Scientist: Our target is the transcription factor Pcc1 from the TACK group, possibly just one domain of it, and the binder is an antibody Fv. What surface does it cover?

Target sequence: MKAKAVVRLNFSSDKQLQVVMQALKPEIDCSTTSRSKIFMNTESQTLILDFRATDTPALRAAMNSYLRLVDVAMNLLKFSE

Starting Fv: VH: QVQLVQSGAEVKKPGSSVKVSCKTSGGTFNDYAINWVRQAPGQGPEWMGRVVPVFGTANYAQKFQGRITITADKSTSTAYMELSSLTSEDTAIYYCARSLGLSPPDAFQYWGQGTLVTVSS VL: QSVLTQPPSASGTPGQRVTISCSGSSSNIDWFDVNWYQHLPGTAPKLLMSSDDERPSGVPARFSGSKSGTSASLAISGLRSEDEADYYCASYDLSLDAWVFGGGTKLTVL

Backbone model:
């Protein structure tokens, strides 16, 4: 059973977007596996994460992995302010 | 309205390199990937690679790894594709293209006019 | 040679319905959406259909798309002379980690 999800993350500034994108960059470069693929795009201050997976467990694993990195990046930005 | 304007046609000798430009106007340069697609005579289109301008990193089709470089210059809103070690099989029209919108993430809605690259001795 | 297979040509008379097929595999069309492009010689390609069956703004309703398993189809009803063009299907391929295209179908309006 194939599964997909699109996640839109709205940020309040270009700086927030840039910090998050830098944190995700190494993972996106290696995003393709035998069970999942992620596409990353932007629209203004919105980060768009498009997940495609072979099944719902693979989709959940991919989404959890990437959204955890977003959370880490946002927490680090708070400390630098 | 988003427009993609490419550099002019080029005639190249085998073994040389070509660098094609793609200038964006009428929209944001940073949104969505800028993709490069070529089409040789009598053949279907062939995706070469892409760059997302805000990342500055590119992804390439395996066929072109090692001889393609795709870059973005945010100050001029221009993407570049450079292909080295040219052979006659690289004779094609080269297009830049991008999406604008949500679905699918790389449905190429906007295309440049194309750049003919001819490789001959 | 193309990853996605299309008939090299199709034809019809004005007012008829024409269908152009696109055959792929479990590594592309089965997983990923199919897009269709219309290409008139001397112009840039035009996105004709996205997400298997979604028409972009400005595309007439007589164009429709469908997908079943590893195959996709573009249908043109009420065929007109201005529909004479090359038509390409496209999808993402997981094994190649790349966008892939069909070889194209040259549509002739008789």
């Amino acid at each position: 059973m194939k599964a997909k999800a699109v996640v839109r993350l709205n940020f309040s500034s270009d700086k927030q977007l840039q910090v998050v994108m830098q944190a995700l960059k190494p993972e996106i470069d290696c995003s393709t596996t035998s069970r999942s693929k992620i596409f990353m795009n932007t629209e203004s201050q919105t980060l768009i994460l498009d997940f495609r997976a072979t099944d719902t467990p693979a989709l959940r694993a991919a989404m959890n992995s990437y959204l955890r990195l977003v959370d880490v990046a946002m927490n680090l930005l708070k400390f630098s302010e | 309205q988003v427009q993609l304007v490419q550099s002019g046609a080029e005639v190249k000798k085998p073994g040389s390199s070509v660098k094609v430009s793609c200038k964006t106007s009428g929209g944001t340069f940073n949104d969505y990937a800028i993709n490069w697609v070529r089409q040789a005579p009598g053949q279907g289109p062939e995706w070469m690679g892409r760059v997302v301008p805000v990342f500055g990193t590119a992804n390439y089709a395996q066929k072109f790894q090692g001889r393609i470089t795709i870059t973005a210059d945010k100050s001029t809103s221009t993407a570049y594709m450079e292909l080295s070690s040219l052979t006659s099989e690289d004779t094609a029209i080269y297009y830049c293209a991008r999406s604008l919108g949500l679905s699918p993430p790389d449905a190429f809605q906007y295309w440049g006019q194309g750049t003919l690259v001819t490789v001959s001795s | 040679q193309s990853v996605l297979t299309q008939p090299p040509s199709a034809s019809g008379t004005p007012g008829q319905r024409v269908t152009i097929s696109c055959s792929g595999s479990s590594s592309n069309i089965d997983w990923f959406d199919v897009n269709w492009y219309q290409h008139l010689p001397g112009t840039a390609p035009k996105l004709l259909m996205s997400s298997d069956d979604e028409r972009p703004s400005g595309v007439p309703a007589r164009f429709s798309g469908s997908k079943s398993g590893t195959s996709a189809s573009l249908a043109i009803s009420g065929l007109r002379s201005e529909d004479e063009a090359d038509y390409y299907c496209a999808s993402y391929d997981l094994s190649l980690d790349a966008w892939v295209f069909g070889g194209g179908t040259k549509l002739t309006v008789l």

Colleague: It lies across strands carrying K37, F39, M40 and R52, reaching M21 and K25 on a helix and K2 in a loop. Target residues go unprefixed, H: and L: mark the heavy and light chains, and numbering is sequential along each chain. Every structure is computed, and each change in binding reflects how a prediction model scores the interface, not a measurement.

Scientist: Each variant is compared with the parent, the best design so far. What about H:T57->R with L:Y92->F? The threonine in CDR-H2 grazes K25 and D29, and the tyrosine in CDR-L3 rests on F39.

Colleague: That variant is inferior by the score, with no reliable pose. Arginine may be unwelcome beside the positive K25, or the tyrosine's hydroxyl may matter.

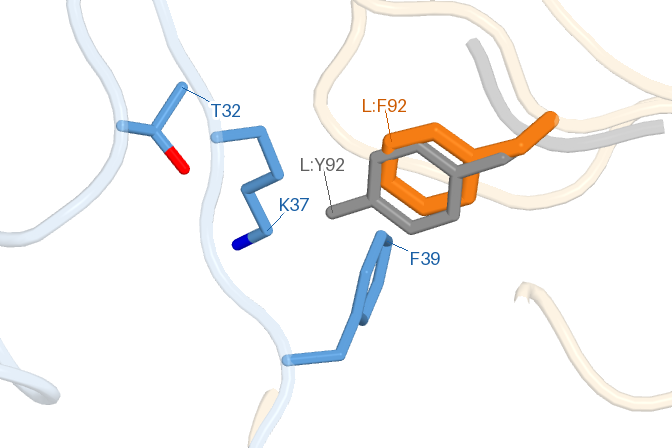
L:Y92->F near T32, K37 and F39, with the old side chain gray, the new one orange and the target blue. Dashes in these pictures mark polar contacts in a single prediction; the text follows the consensus of the predictions, so the two can differ.

Scientist: And H:Y32->W with H:D106->R? The tyrosine in CDR-H1 has no consistent contact, while the aspartate in CDR-H3 brushes N41.

Colleague: The score is essentially level, so the parent stays. The tryptophan finds no steady partner, the arginine only skims N41, E43 and I48, and L:D30 loses its backbone hydrogen bond to K2. Extra reach seems to buy little here.

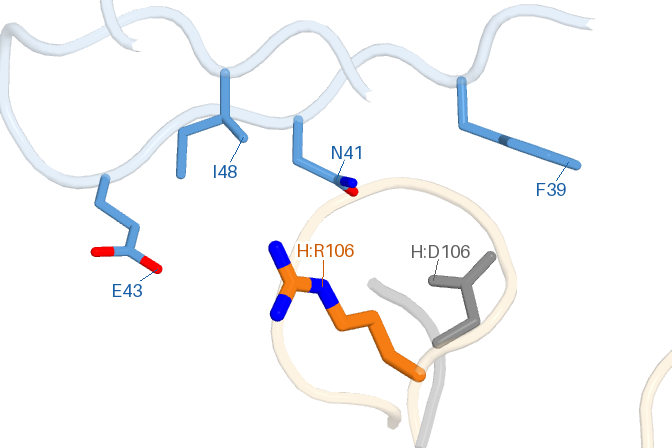
H:D106->R with F39, N41, E43 and I48.

Scientist: Take L:D30->E and L:L94->Q. The aspartate in CDR-L1 holds K2 by a salt bridge and a backbone hydrogen bond, and the leucine in CDR-L3 lies against K37.

Colleague: By the score this is inferior, and its placement is uncertain. Glutamate keeps the charge but may overshoot K2, while glutamine gives up hydrophobic contact without offering K37 an opposite charge.

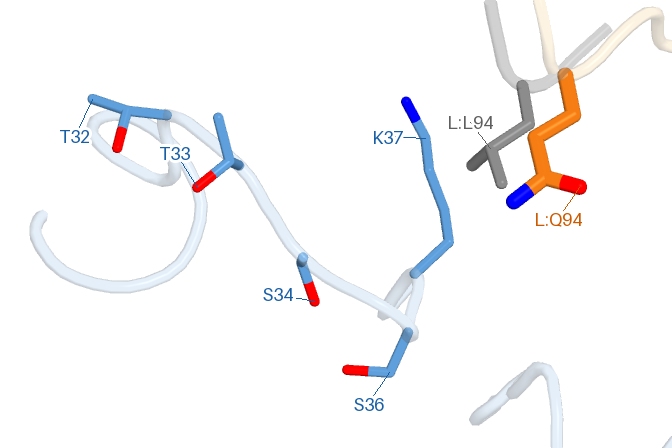
L:L94->Q with T32, T33, S34, S36 and K37.

Scientist: What of H:R50->L, at a CDR-H2 position without steady target contact, plus L:D30->Y at that partner of K2?

Colleague: It comes out inferior, lacking a dependable pose. Tyrosine cannot form the salt bridge, though losing the arginine could also unsettle the antibody's own loops.

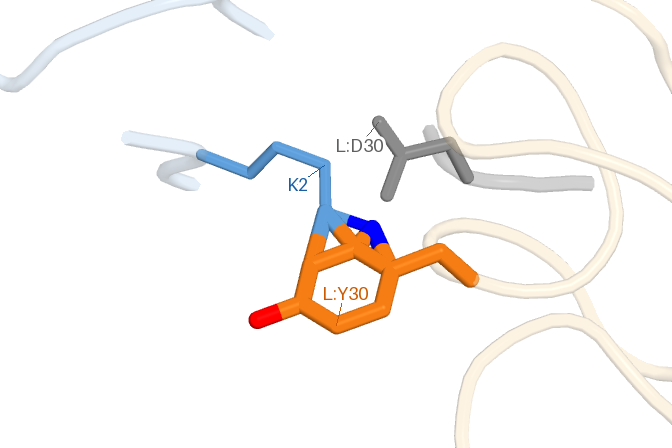
L:D30->Y beside K2.

Scientist: How do H:P105->D and L:Y92->E fare? The proline in CDR-H3 lightly touches N41, D50 and R52, and the tyrosine meets F39.

Colleague: They give an inferior score and no trustworthy pose. A carboxylate is probably a poor neighbor for the F39 ring, and removing proline may loosen the loop.

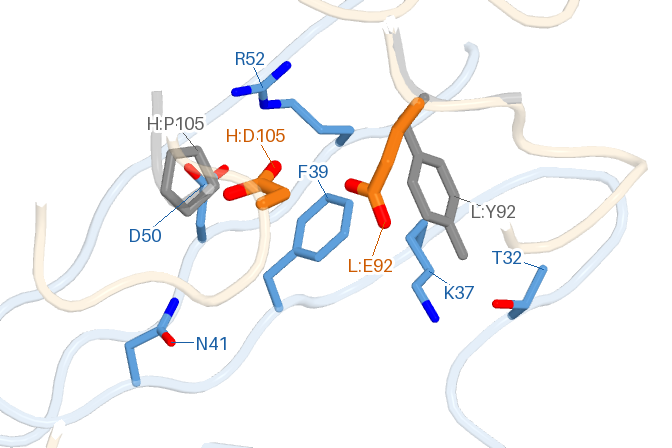
H:P105->D and L:Y92->E, overlaid on the parent's pose, with K37, F39, N41, D50 and R52.

Scientist: Consider L:F32->N with L:D97->H. The phenylalanine in CDR-L1 presses on F39 and R52, and the aspartate in CDR-L3 forms a salt bridge with K37.

Colleague: The pair is inferior by the score, and the model cannot settle on a pose. Removing both a nonpolar surface and a negative charge plausibly leaves this strand poorly matched.

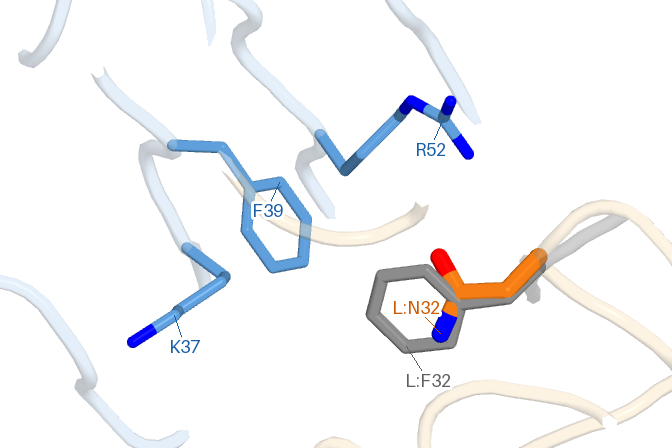
L:F32->N, overlaid on the parent's pose, with K37, F39 and R52.

Scientist: What happens with H:V52->T and H:D106->N? The valine in CDR-H2 has no regular target contact, and the aspartate just reaches N41.

Colleague: This variant is superior by the score and becomes the parent. H:N106 hydrogen-bonds to N41, while H:T52 still has no steady contact. An amide can both donate and accept hydrogen bonds, which may suit N41, but the two substitutions are not tested apart.

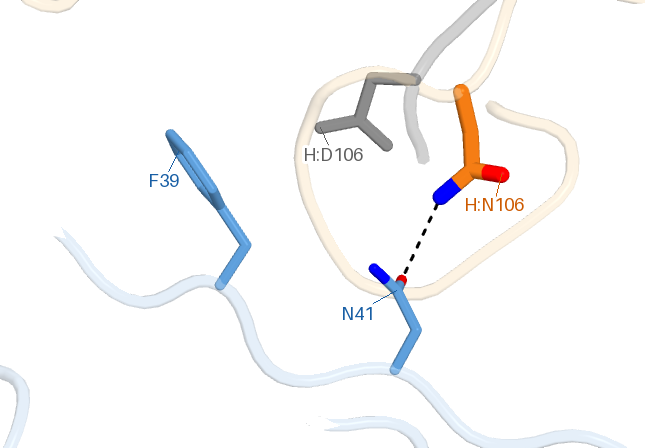
H:D106->N with F39 and N41.

Scientist: Then H:L102->T with L:F32->M? The leucine in CDR-H3 leans on N41 and hydrogen-bonds to it through its backbone, and the phenylalanine covers F39 and R52.

Colleague: The score hardly moves, and neither is kept. Threonine retains the backbone bond and trades packing for a hydrogen bond to the M40 backbone. Methionine keeps F39 but not R52. Meanwhile H:P105 settles against F39 and L:D33 forms a salt bridge with R52, so gains and losses may cancel.

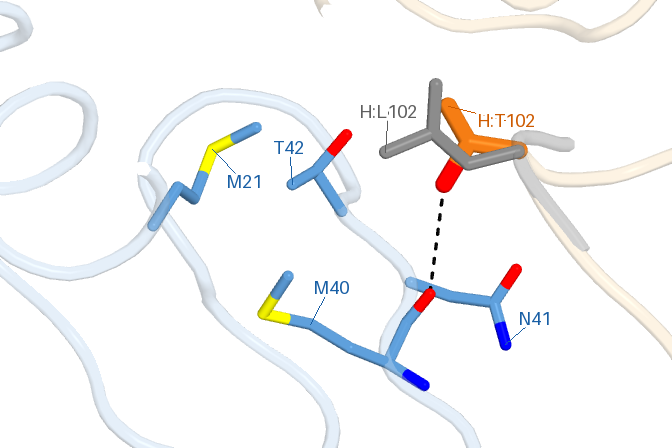
H:L102->T with M21, M40, N41 and T42.

Scientist: How about H:F55->Q and H:G101->D? The phenylalanine in CDR-H2 nestles among M21, Q22, K25 and M40, and the glycine in CDR-H3 grazes N41.

Colleague: The result is far inferior by the score, with no credible pose. Two methionines and a lysine's hydrocarbon stem probably prefer a ring to an amide, and the glycine's position may have no room for a side chain.

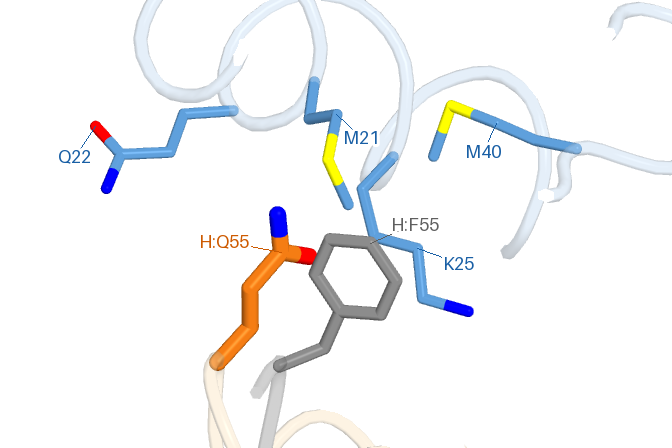
H:F55->Q with M21, Q22, K25 and M40.

Scientist: And H:V54->D with L:Y92->L? The valine in CDR-H2 brushes Q18, M21 and Q22, while the tyrosine sits against F39.

Colleague: Markedly inferior, and the placement is unreliable. Putting a charge beside M21 could be costly, and leucine lacks the tyrosine's flat ring.

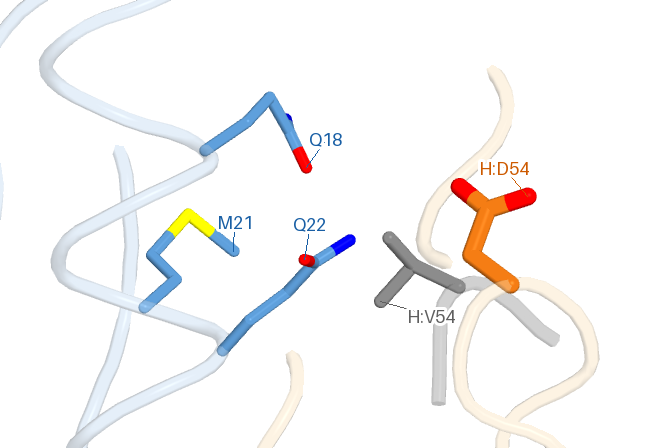
H:V54->D with Q18, M21 and Q22.

Scientist: Suppose we combine H:T57->Y, where the threonine skims K25, with L:L94->Q, where the leucine lies along K37.

Colleague: The score rates that far inferior, and no firm pose emerges. Tyrosine may crowd the helix. This glutamine has now appeared in two inferior variants, which is suggestive, though it never appears alone.

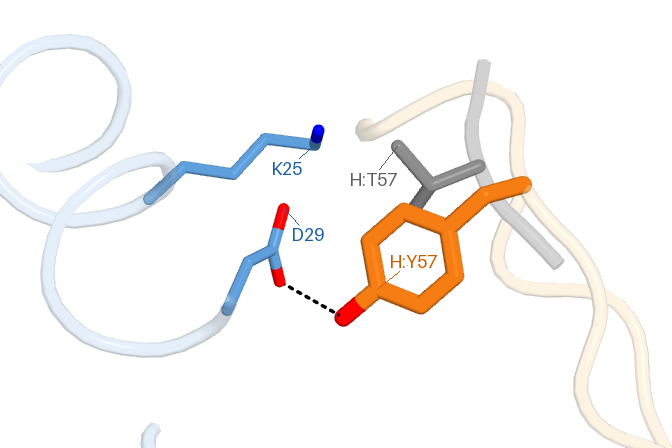
H:T57->Y with K25 and D29.

Scientist: What about H:P104->Q and L:W31->D? The proline in CDR-H3 contacts F39. The tryptophan in CDR-L1 spreads over K2, R52 and A53, with its backbone hydrogen-bonded to R52.

Colleague: That is inferior by a wide margin, without a convincing pose. Aspartate might look suited to those positive residues, but it cannot replace the tryptophan's broad surface. Losing the proline may also cost packing and loop rigidity.

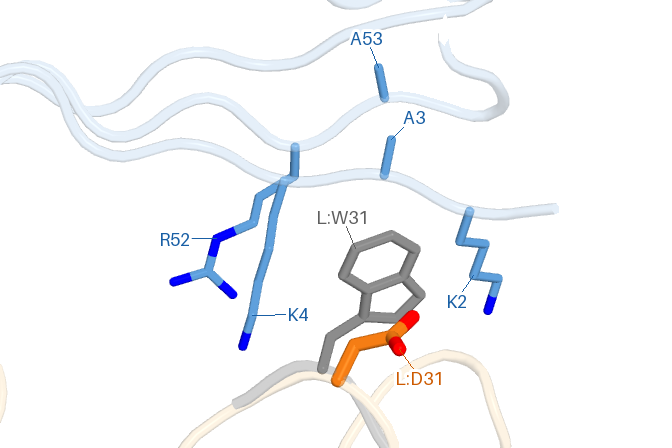
L:W31->D, overlaid on the parent's pose, with K2, A3, K4, R52 and A53.

Scientist: Take H:G101->N with H:S103->T in CDR-H3. The glycine just touches N41. The serine hydrogen-bonds to the M40 backbone, and to N41 through both backbone and side chain.

Colleague: By the score it is far inferior, and its pose is in doubt. Both substitutions add bulk where the loop meets the strand, so crowding is plausible even though threonine keeps a hydroxyl.

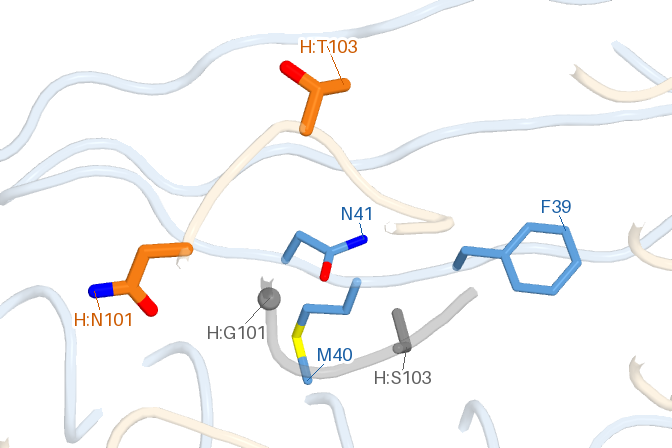
H:S103->T and H:G101->N, overlaid on the parent's pose, with F39, M40 and N41.

Scientist: How does H:F55->E do with H:T57->E? The ring contacts M21, Q22, K25 and M40, and the threonine is at the fringe of K25.

Colleague: It scores as inferior, with no secure pose. Any attraction to K25 apparently fails to repay the lost ring, and the nearby D29 may repel added acids.

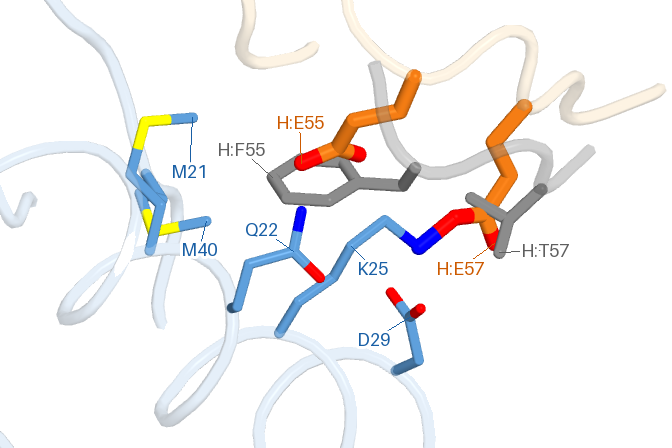
H:F55->E and H:T57->E with M21, Q22, K25, D29 and M40.

Scientist: And L:I29->F with L:L94->D? The isoleucine in CDR-L1 has no steady target contact, and the leucine rests on K37.

Colleague: The score finds this superior, and both carry forward. L:D94 takes over the K37 salt bridge from L:D97, while L:F29 still has no consistent contact. H:D31 now packs against T42 and hydrogen-bonds to it, and H:S103 meets F39, although L:F32 leaves R52 and L:Y92 leaves F39. Aspartate offers a charge that glutamine could not, but with so much shifting, the phenylalanine may contribute indirectly.

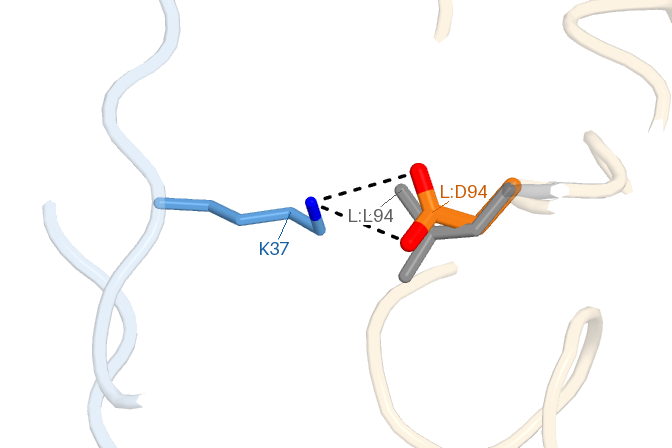
L:L94->D beside K37, with the old binder overlaid on the new pose.

Scientist: What of H:L102->F with L:F32->Y? The leucine has its packing and backbone bond at N41, and the phenylalanine touches F39.

Colleague: This one is superior by the score and replaces the parent. H:F102 keeps the backbone bond and spans M21, M40, N41 and T42, while L:Y32 stays on F39. H:D31 gains a hydrogen bond to the S44 backbone, and H:F55 loses touch with Q22. The new ring probably fills space between helix and strand better than leucine or threonine, though the tyrosine may share the credit.

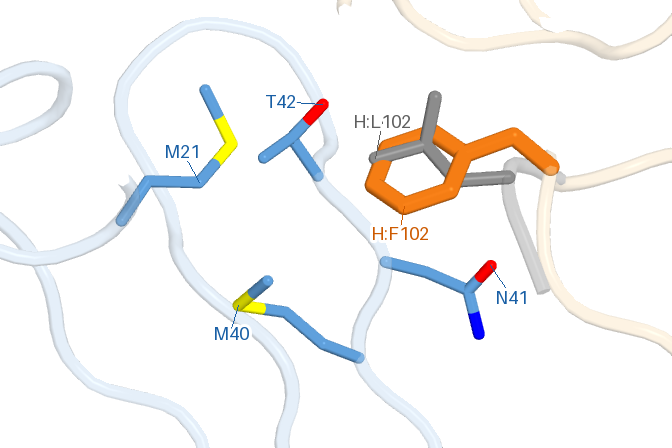
H:L102->F with M21, M40, N41 and T42.

Scientist: How about H:F102->T with H:S103->L? The ring covers M21, M40, N41 and T42, and the serine touches F39. Both hydrogen-bond to N41.

Colleague: That variant is far inferior by the score. Threonine makes only a backbone-to-backbone hydrogen bond with M40, and leucine merely grazes F39 and N41. Threonine was tolerated earlier, but here it replaces a broadly packed ring just as the serine's bonds disappear, so both losses probably count.

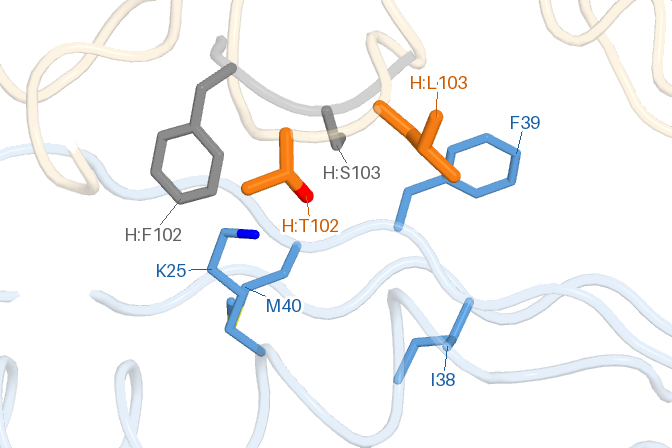
H:F102->T and H:S103->L with K25, I38, F39 and M40, the old binder overlaid on the new pose.

Scientist: Which design comes out best overall?

Colleague: The one carrying H:V52->T, H:L102->F, H:D106->N, L:I29->F, L:F32->Y and L:L94->D. It is far superior to the start by the score, and its interface is predicted with confidence.

Final Fv: VH: QVQLVQSGAEVKKPGSSVKVSCKTSGGTFNDYAINWVRQAPGQGPEWMGRVTPVFGTANYAQKFQGRITITADKSTSTAYMELSSLTSEDTAIYYCARSLGFSPPNAFQYWGQGTLVTVSS VL: QSVLTQPPSASGTPGQRVTISCSGSSSNFDWYDVNWYQHLPGTAPKLLMSSDDERPSGVPARFSGSKSGTSASLAISGLRSEDEADYYCASYDDSLDAWVFGGGTKLTVL

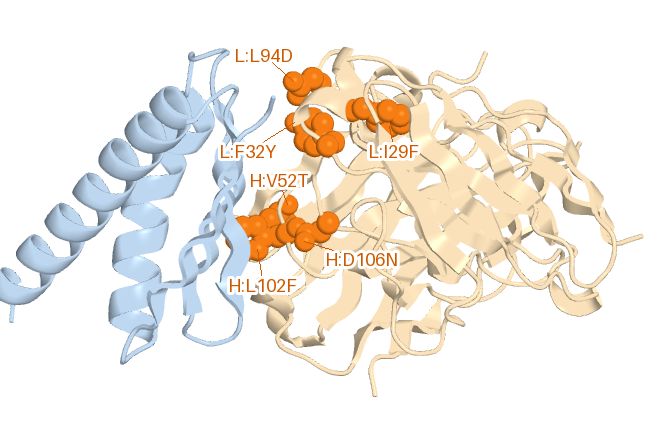
The final complex, with the target pale blue, the binder pale orange and side chains that differ from the start as orange spheres.

Scientist: So what does this target want from a binder?

Colleague: The predictions favor aromatic rings at H:F55 and H:F102 over M21 and M40, with the nonpolar H:V54 alongside. F39 suits the rings of H:P105 and L:Y32, and L:W31 covers a broad patch from R35 through K37 and R52 through T54. N41 favors compact hydrogen-bonding partners, H:S103 and H:N106, together with the loop's backbone. Acids fit where they have a specific partner, with L:D94 at K37, L:D33 at R52 and H:D31 at T42 and S44.

The predictions argue against polar or charged replacements for H:V54, H:F55 and L:W31, and against extra bulk at H:T57, H:G101 and H:S103. Because the substitutions come in pairs, each preference for a single position remains an inference.